# Designing an antibody Fv against the archaeal UPF0235 protein IH630_05350

Target sequence: MPRARDGYTQPTTGGCLIWIDASPGASKTETTGVNQWRKALQIKIAAQPKEGEANEELVRFISEALSIPRKGIEIVSGHRSSSKVIMVPMTEERVLRIFGE

Starting Fv, numbered sequentially along each chain: VH: EVQLQESGPSLVKPSQTLSLTCSVTGDSVTSTFWSWIRKFPGNKLEYMGYIYYDGTTYYHPSLKSRISITRDTSKNQYYLQLNSVTTEDTATYYCASGTGSVWGAGTTVTVSS VL: DIVLTQSPATLSVTPGDSVSLSCRASQSISIGIHWYQQKSHESPRLLIKYLQFRNSGIPSRFSGSGSGTDFTLSINSVETEDFGMYFCQQQLQQPETFGGGTKLEIK

Predicted complex (target, then binder):
Amino acid sequence: MPRARDGYTQPTTGGCLIWIDASPGASKTETTGVNQWRKALQIKIAAQPKEGEANEELVRFISEALSIPRKGIEIVSGHRSSSKVIMVPMTEERVLRIFGE
Amino acid sequence: EVQLQESGPSLVKPSQTLSLTCSVTGDSVTSTFWSWIRKFPGNKLEYMGYIYYDGTTYYHPSLKSRISITRDTSKNQYYLQLNSVTTEDTATYYCASGTGSVWGAGTTVTVSS
Amino acid sequence: DIVLTQSPATLSVTPGDSVSLSCRASQSISIGIHWYQQKSHESPRLLIKYLQFRNSGIPSRFSGSGSGTDFTLSINSVETEDFGMYFCQQQLQQPETFGGGTKLEIK
Repeated sequence: MPRARDGYTQPTTGGCLIWIDASPGASKTETTGVNQWRKALQIKIAAQPKEGEANEELVRFISEALSIPRKGIEIVSGHRSSSKVIMVPMTEERVLRIFGE
Repeated sequence: EVQLQESGPSLVKPSQTLSLTCSVTGDSVTSTFWSWIRKFPGNKLEYMGYIYYDGTTYYHPSLKSRISITRDTSKNQYYLQLNSVTTEDTATYYCASGTGSVWGAGTTVTVSS
Repeated sequence: DIVLTQSPATLSVTPGDSVSLSCRASQSISIGIHWYQQKSHESPRLLIKYLQFRNSGIPSRFSGSGSGTDFTLSINSVETEDFGMYFCQQQLQQPETFGGGTKLEIK
């Protein structure tokens, strides 16, 4: 999977790309930090890794955290993988302000 | 199936305003961002700008003083207005969805006296 | 502005050949590159988004690769319907710029 140019984000037309390491099967959905080596935002997912349940919970969490509509969020890569790239309709600056460096 | 169709005049006089309509079917004009792109004679493409799902707009810096992109959610259409046109604005104009996953058929506009 | 330079300007091939089309950026654009095909009298068609991800319905013979400033669209075993113009585009920053295109034509 290609990495971001810097950190775990990259600006793109219409918004921002976010690299995510998702860990399904947690009791609560939450960010757990940034993996500087893998350049990814680490997120535990309160859903099982089956039939899109984890992806739906990830999209719900991102939608709520960024205050953006769910249908504006695209999973660009990693639909069946823990390593994902998503596109969100929000500036990179605001994404970094919310999820941190 | 999402479909886009451009409509408007094929001939516009210099100094006038070019106005085009993109009609969207199969999706809502509020579901993603929607763009205008033009292709000049000689196969040069220019991304003119886009309108976000919330109505916010972003424009090519060279066009910012004379371009306007708007929408009408009740008609499921979005629009291009380009003021003070010159012969250099002669091009085929396309509407397109998001990152360019769906394009309209294109409409050729000639700017000539 | 980020300038995209496509080469060659024209590529003449026989159906069944495998080809590579080059796009070079004036500065790093990471995965911010997309590839389009445009046949005569048709609208552009998105082939590859974000460097390497095929758009829905695009045949697997099309693939994208590269890094930094050097990018390649590969067509494995060209078919007769593949002849036409190919454009790269960057969507890292405004203005979103396109390359000048490569014409893929029958030898």

All structures and binding effects described here come from computational prediction, not laboratory measurement.

## CDR-L3 and CDR-L2

Q: Would you expect VL Q93K, in CDR-L3, to destabilise the complex?

A: No, predicted stability stays about the same. Neither glutamine nor lysine makes steady contact with the target, so the added charge has no obvious partner. The starting design remains the baseline.

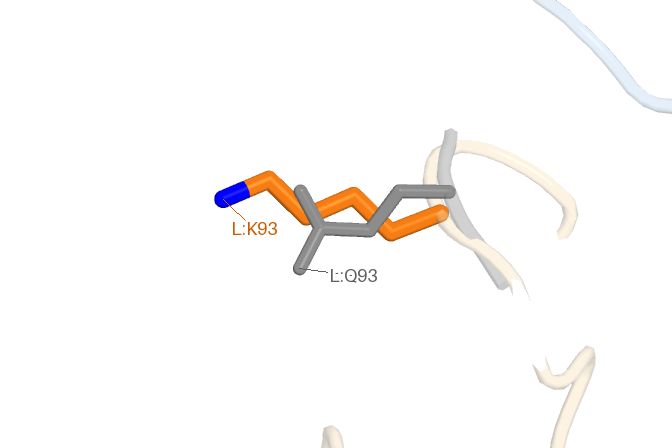
VL Q93K, with no target residue near enough to draw; close-ups show old side chains in gray, new ones in orange and the target in blue. Dashes in these pictures mark polar contacts in a single prediction; the text follows the consensus of the predictions, so the two can differ.

Q: Is the VL Y50K variant, altered in CDR-L2, a stronger binder?

A: No, it is predicted to be far weaker. VL Y50 rests against L17 and V76, two hydrophobic residues on the target's strands. With lysine there is no reliable bound pose to inspect, but a flexible, charged side chain is plausibly a poor substitute for a ring on this patch. Tyrosine stays.

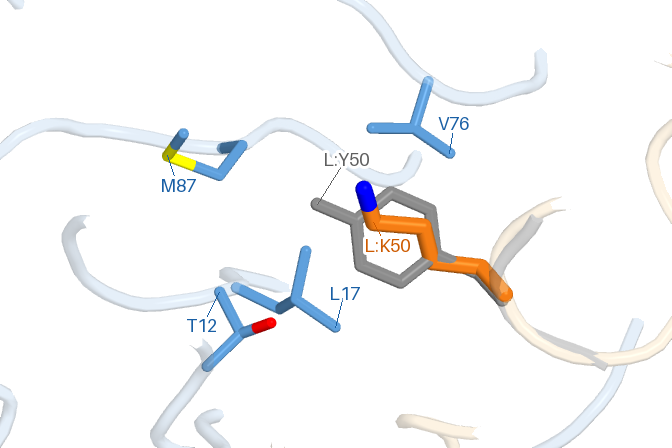
VL Y50K laid onto the baseline's pose, with target T12, L17, V76 and M87.

Q: Is binding worse or better with VL Y50S?

A: Much worse, according to the prediction. Serine only grazes target L17 and no longer reaches V76, and neighbouring VL L51 loses contact with target P2. Since an uncharged replacement also fares badly, the patch probably needs tyrosine's broad surface. We keep Y50.

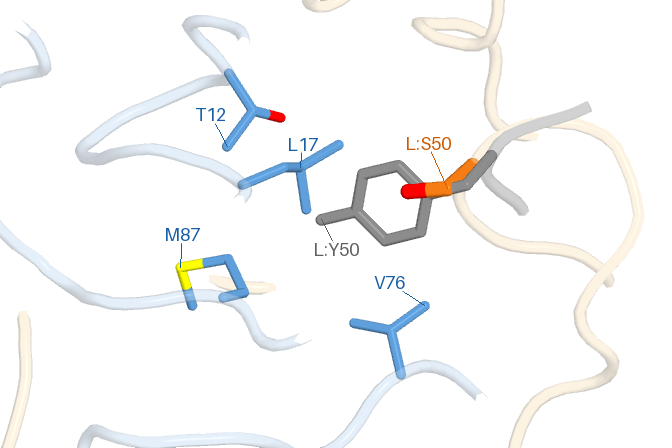
VL Y50S with target T12, L17, V76 and M87.

Q: Does VL Q91H, in CDR-L3, weaken binding?

A: No, predicted binding looks unaffected. Histidine gives up glutamine's side-chain hydrogen bond to target T13, and VL L92 slips off target Q10. However, position 91 still lies against T13 and bonds through its backbone to target T12 and T13. The main chain, common to both residues, seems to do much of the work. The baseline is unchanged.

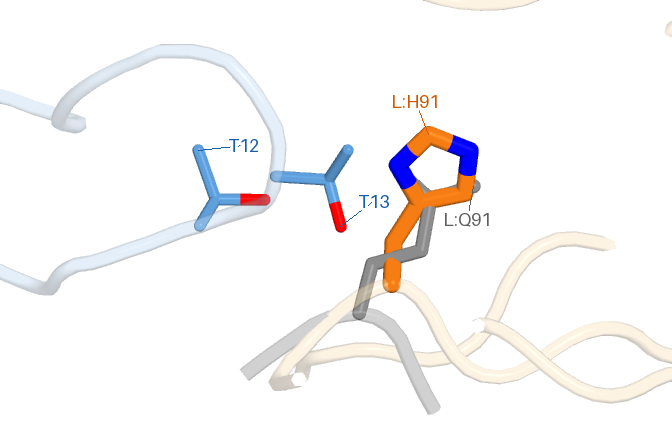
VL Q91H with target T12 and T13.

Q: Does VL L92I, the next position along, cost us anything?

A: No, modelled binding holds. Leucine lies against target Q10 and P11, whereas isoleucine meets target P2. VL I31 and L51 lose P2 and VH Y47 loses target T13, while VL Q91 adds a backbone hydrogen bond to T13. The contacts reshuffle without a net advantage, so leucine stays.

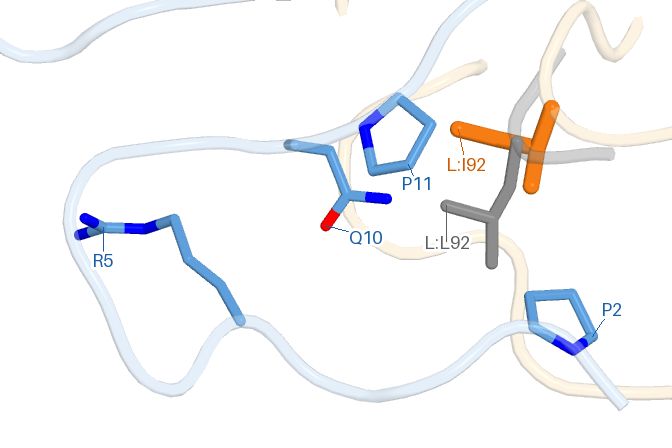
VL L92I with target P2, R5, Q10 and P11.

## CDR-H1 and CDR-L1

Q: Would you expect VH S31M, in CDR-H1, to destabilise the complex?

A: No, computed stability is essentially unchanged. Serine just brushes target K71, and the longer methionine settles against it. Covering a flexible surface lysine may simply be worth little. The substitution is not kept.

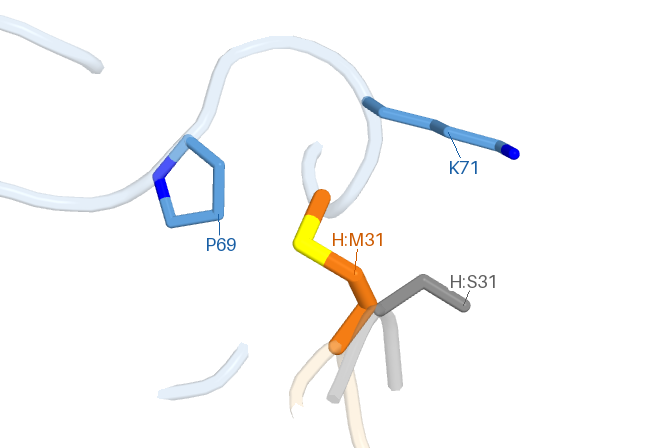
VH S31M with target P69 and K71, the baseline binder laid onto the new pose.

Q: Is the VH S31D variant a stronger binder?

A: No, it is predicted to bind about as well. Aspartate turns serine's glancing contact into packing and a salt bridge with target K71. Exposed charge pairs often gain little because water already solvates both partners, which may apply here. Serine stays.

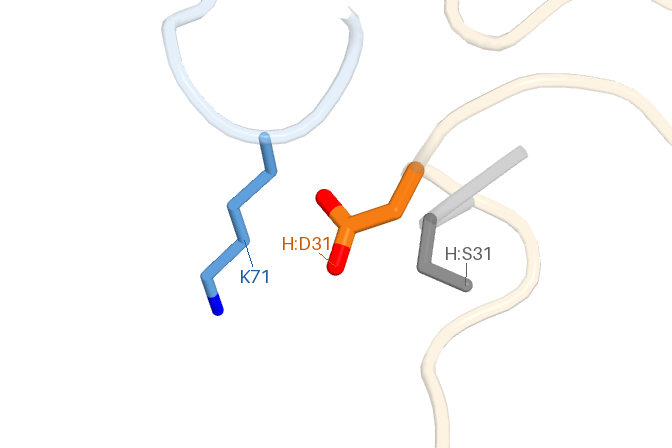
VH S31D with target K71.

Q: Is binding worse or better with VL S30G, in CDR-L1?

A: Better, in the prediction. Serine hydrogen-bonds to target Q10 and the backbone of target R3, and leans on target R5. Glycine gives these up and only skims target A4 and Q10, but the backbone of VL I31 gains a hydrogen bond to Q10. Removing serine may let the loop settle more favourably against the target. This variant becomes the baseline.

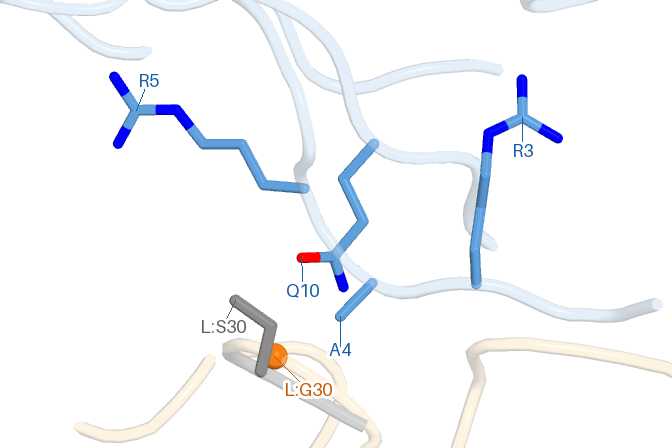
VL S30G with target R3, A4, R5 and Q10.

## The aromatic contacts and CDR-L2

Q: Does VH F33E + VH Y52D + VL Y50I + VL F53L weaken binding?

A: Yes, predicted binding is far weaker, and no dependable pose emerges. In the baseline, VH F33 covers target T13 and G14, while VH Y52 lies on target G14 and P89 and hydrogen-bonds to the backbone of those two and M90. VL Y50 covers target T12, L17 and V76, and VL F53 covers target V76 and S77.

Two rings become acids and two become smaller aliphatic groups, which probably strips away much of the packing. We cannot assign blame to any one substitution, although VL Y50 has already proved sensitive. None is carried forward.

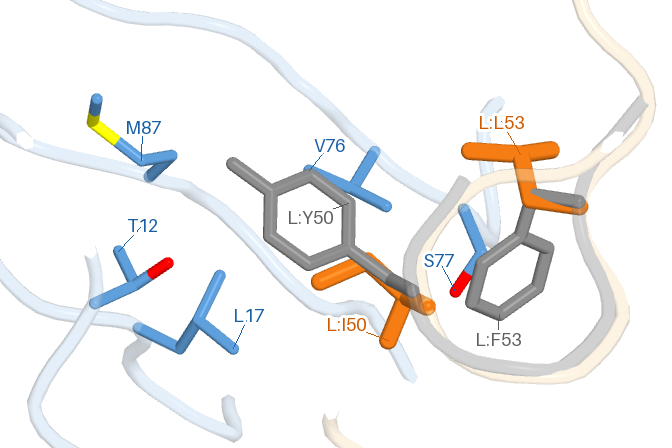
VL Y50I + VL F53L, from the variant laid onto the baseline's pose, with target T12, L17, V76, S77 and M87.

Q: Does VL Q52P, in CDR-L2, cost us anything?

A: No, it gains predicted binding. Glutamine has no steady target contact in the current baseline, whereas proline packs against target P2. A compact nonpolar ring suits another proline, and it may also stiffen the loop between VL Y50 and F53. The substitution joins VL S30G in the baseline.

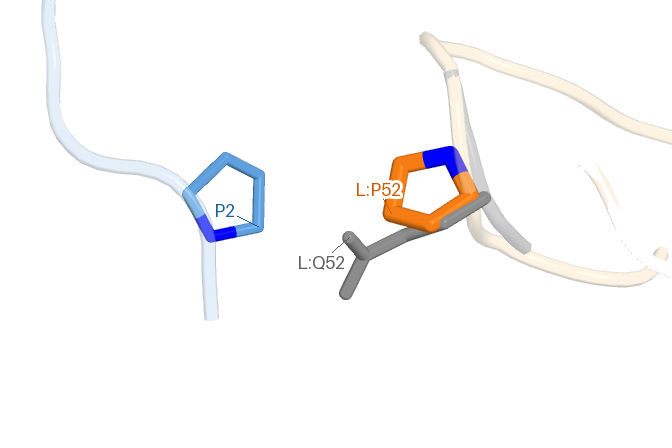
VL Q52P with target P2.

## Around target R5 and Q10

Q: Would you expect VL L92R to destabilise the complex?

A: Yes, the complex is predicted to be less stable. Leucine now touches target R5, Q10 and P11, and arginine keeps only the last two. The backbone hydrogen bond from VL S28 to R5 disappears, and VL I31 and P52 both lose target P2. A positive charge so near R5 may push the target's N-terminal segment away. Leucine is retained.

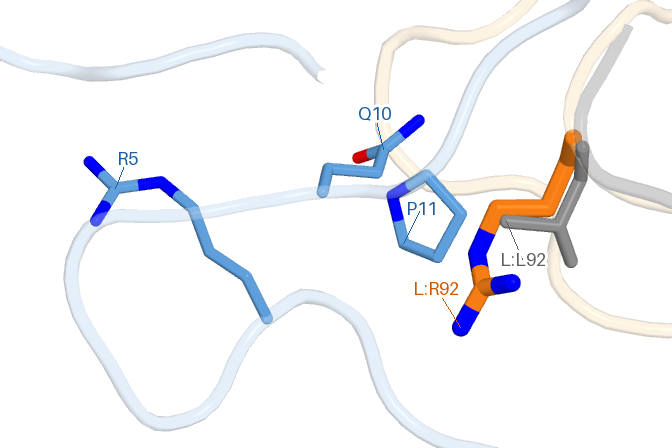
VL L92R with target R5, Q10 and P11.

Q: Is the VL G32S variant, altered in CDR-L1, a stronger binder?

A: No, its modelled binding is far weaker. Glycine scarcely touches target Q10. Serine hydrogen-bonds to it, and VL Y50 gains a bond to target T12, but the CDR-L1 backbone loses its bonds from VL S28 to target R5 and from VL I29 and I31 to Q10. Even a small side chain seems to disturb the loop's fit, so glycine stays.

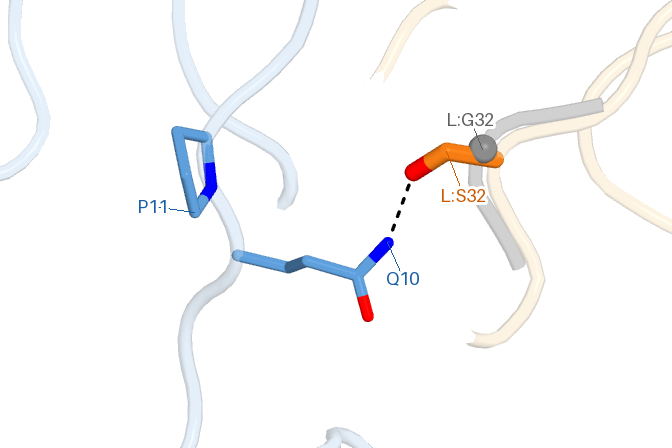
VL G32S with target Q10 and P11.

Q: Is binding worse or better with VL L92N?

A: Neither; the prediction is about the same. Asparagine trades leucine's packing on target R5, Q10 and P11 for a hydrogen bond to Q10. The bonds from VL S28 to R5 and from VL Q91 to target T13 also go. Position 92 apparently accepts a neutral polar residue, which suggests that arginine's trouble is its charge or length. The baseline stands.

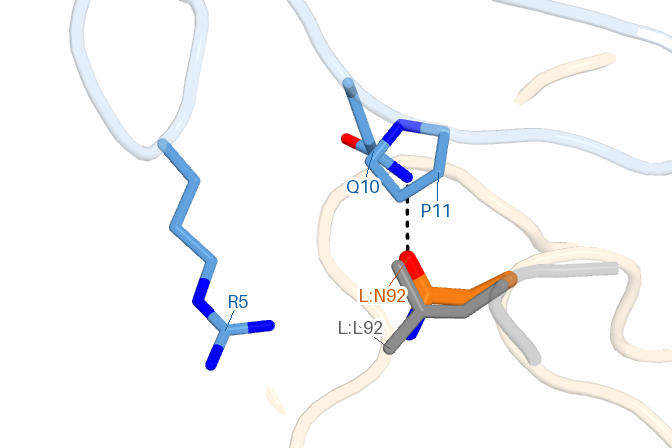
VL L92N with target R5, Q10 and P11.

## The heavy-chain loops and the light-chain rim

Q: Does VH Y53F, in CDR-H2, weaken binding?

A: No, computed binding barely moves. Removing the hydroxyl eliminates a hydrogen bond to the backbone of target P89, but the ring still sits against target P69 and P89. Aromatic rings pack well on prolines, and that seems to be the useful part. Tyrosine remains in the baseline.

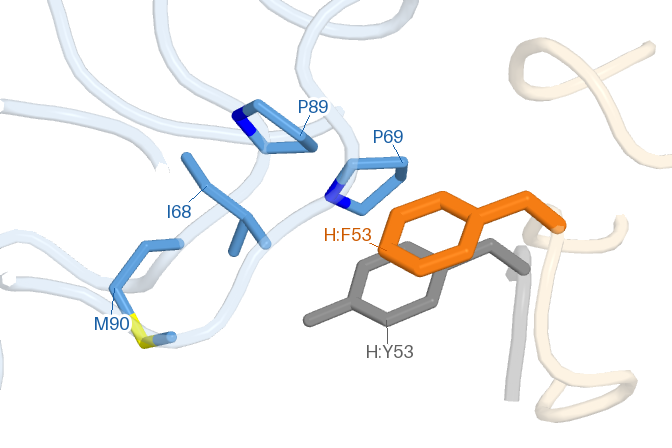
VH Y53F with target I68, P69, P89 and M90.

Q: Does VL G30P, in CDR-L1, cost us anything?

A: Yes, predicted binding falls. Glycine lightly touches target R5 and Q10, and proline brushes only Q10. As with VL G32S, the backbone bonds from VL S28, I29 and I31 are lost. New contacts, including VL I31 on Q10 and a bond from VH Y50 to target G14, do not compensate. Proline's restricted backbone probably imposes an unsuitable loop shape, and we keep glycine.

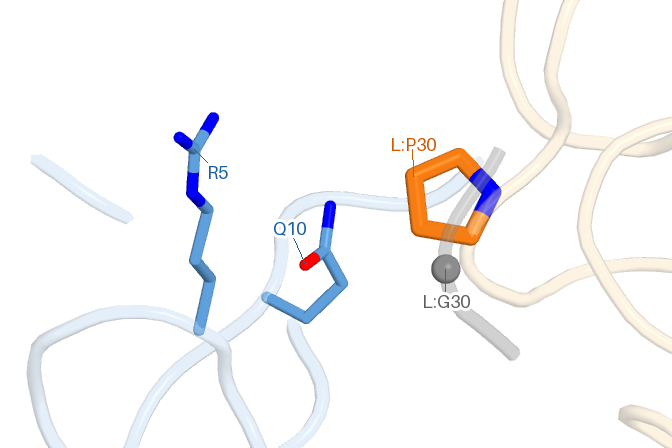
VL G30P with target R5 and Q10.

Q: Would you expect VH F33W + VL S28D + VL G30L + VL L92I to destabilise the complex?

A: No, the complex is predicted to be more stable. At VH 33, the larger tryptophan keeps phenylalanine's contacts with target G14 and M87, leaves T13 and reaches P89. VL D28 replaces a backbone hydrogen bond to target R5 with a salt bridge. VL L30 packs against target R5 and Q10, which glycine only grazed, while VL I92 keeps Q10 but drops R5 and P11. VL Q94 picks up target T13 as VH Y47 and Y50 leave it, and VH Y50 also loses its packing on target G14.

Broader nonpolar contact and a complementary charge are plausible reasons for the gain, but no single substitution can take the credit. VL L92I alone made little difference on the starting design. All four are carried forward.

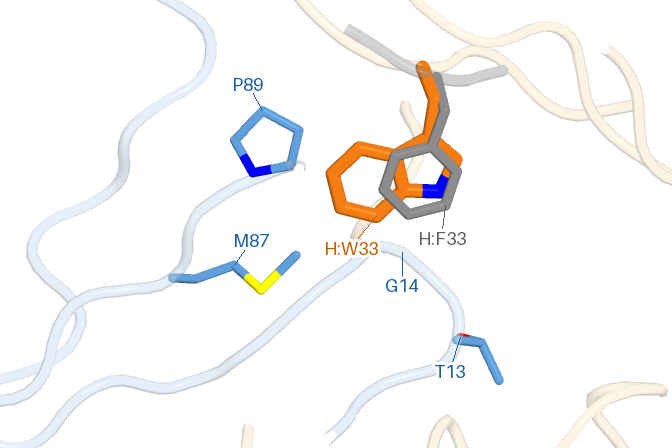
VH F33W with target T13, G14, M87 and P89.

## The whole interface

The best design carries VH F33W + VL S28D + VL G30L + VL Q52P + VL L92I. It has a confidently modelled interface and is predicted to bind far better than the starting Fv.

Final sequence: VH: EVQLQESGPSLVKPSQTLSLTCSVTGDSVTSTWWSWIRKFPGNKLEYMGYIYYDGTTYYHPSLKSRISITRDTSKNQYYLQLNSVTTEDTATYYCASGTGSVWGAGTTVTVSS VL: DIVLTQSPATLSVTPGDSVSLSCRASQDILIGIHWYQQKSHESPRLLIKYLPFRNSGIPSRFSGSGSGTDFTLSINSVETEDFGMYFCQQQIQQPETFGGGTKLEIK

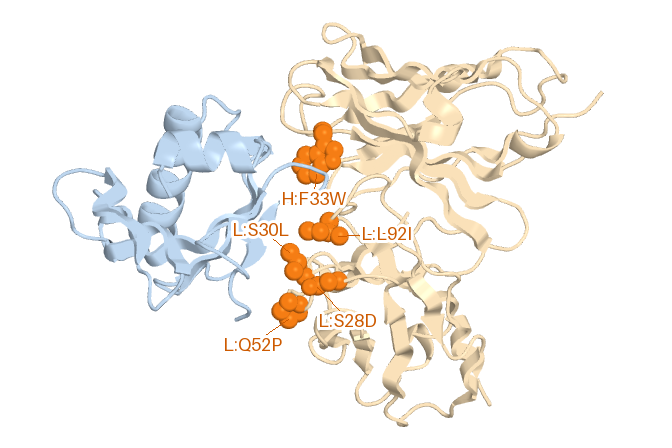
The final complex, with the target in pale blue, the binder in pale orange and side chains that differ from the start as orange spheres.

The predictions favor aromatic cover on two target surfaces. On the strands, VL Y50 lies over target L17 and V76, flanked by VL I31 and F53, with a salt bridge from VL K49 to target E74. On the loops, VH W33, Y52 and Y53 cover target G14, P69 and P89, and the hydroxyl of Y53 appears dispensable. CDR-L3 holds target T13, partly through the backbone of VL Q91.

Near the target's N-terminus, the predictions favor proline at VL 52 against target P2, glycine at VL 32 and a neutral residue at VL 92. VL 30 does well as glycine, or as leucine within the combination that also pairs VL D28 with target R5.

They disfavor small or charged replacements for VL Y50, removing several interface rings at once, arginine at VL 92, and proline at VL 30 or serine at VL 32, both of which disrupt CDR-L1's backbone bonds. The substitutions tried at VH 31 and VL 93 offer little predicted benefit.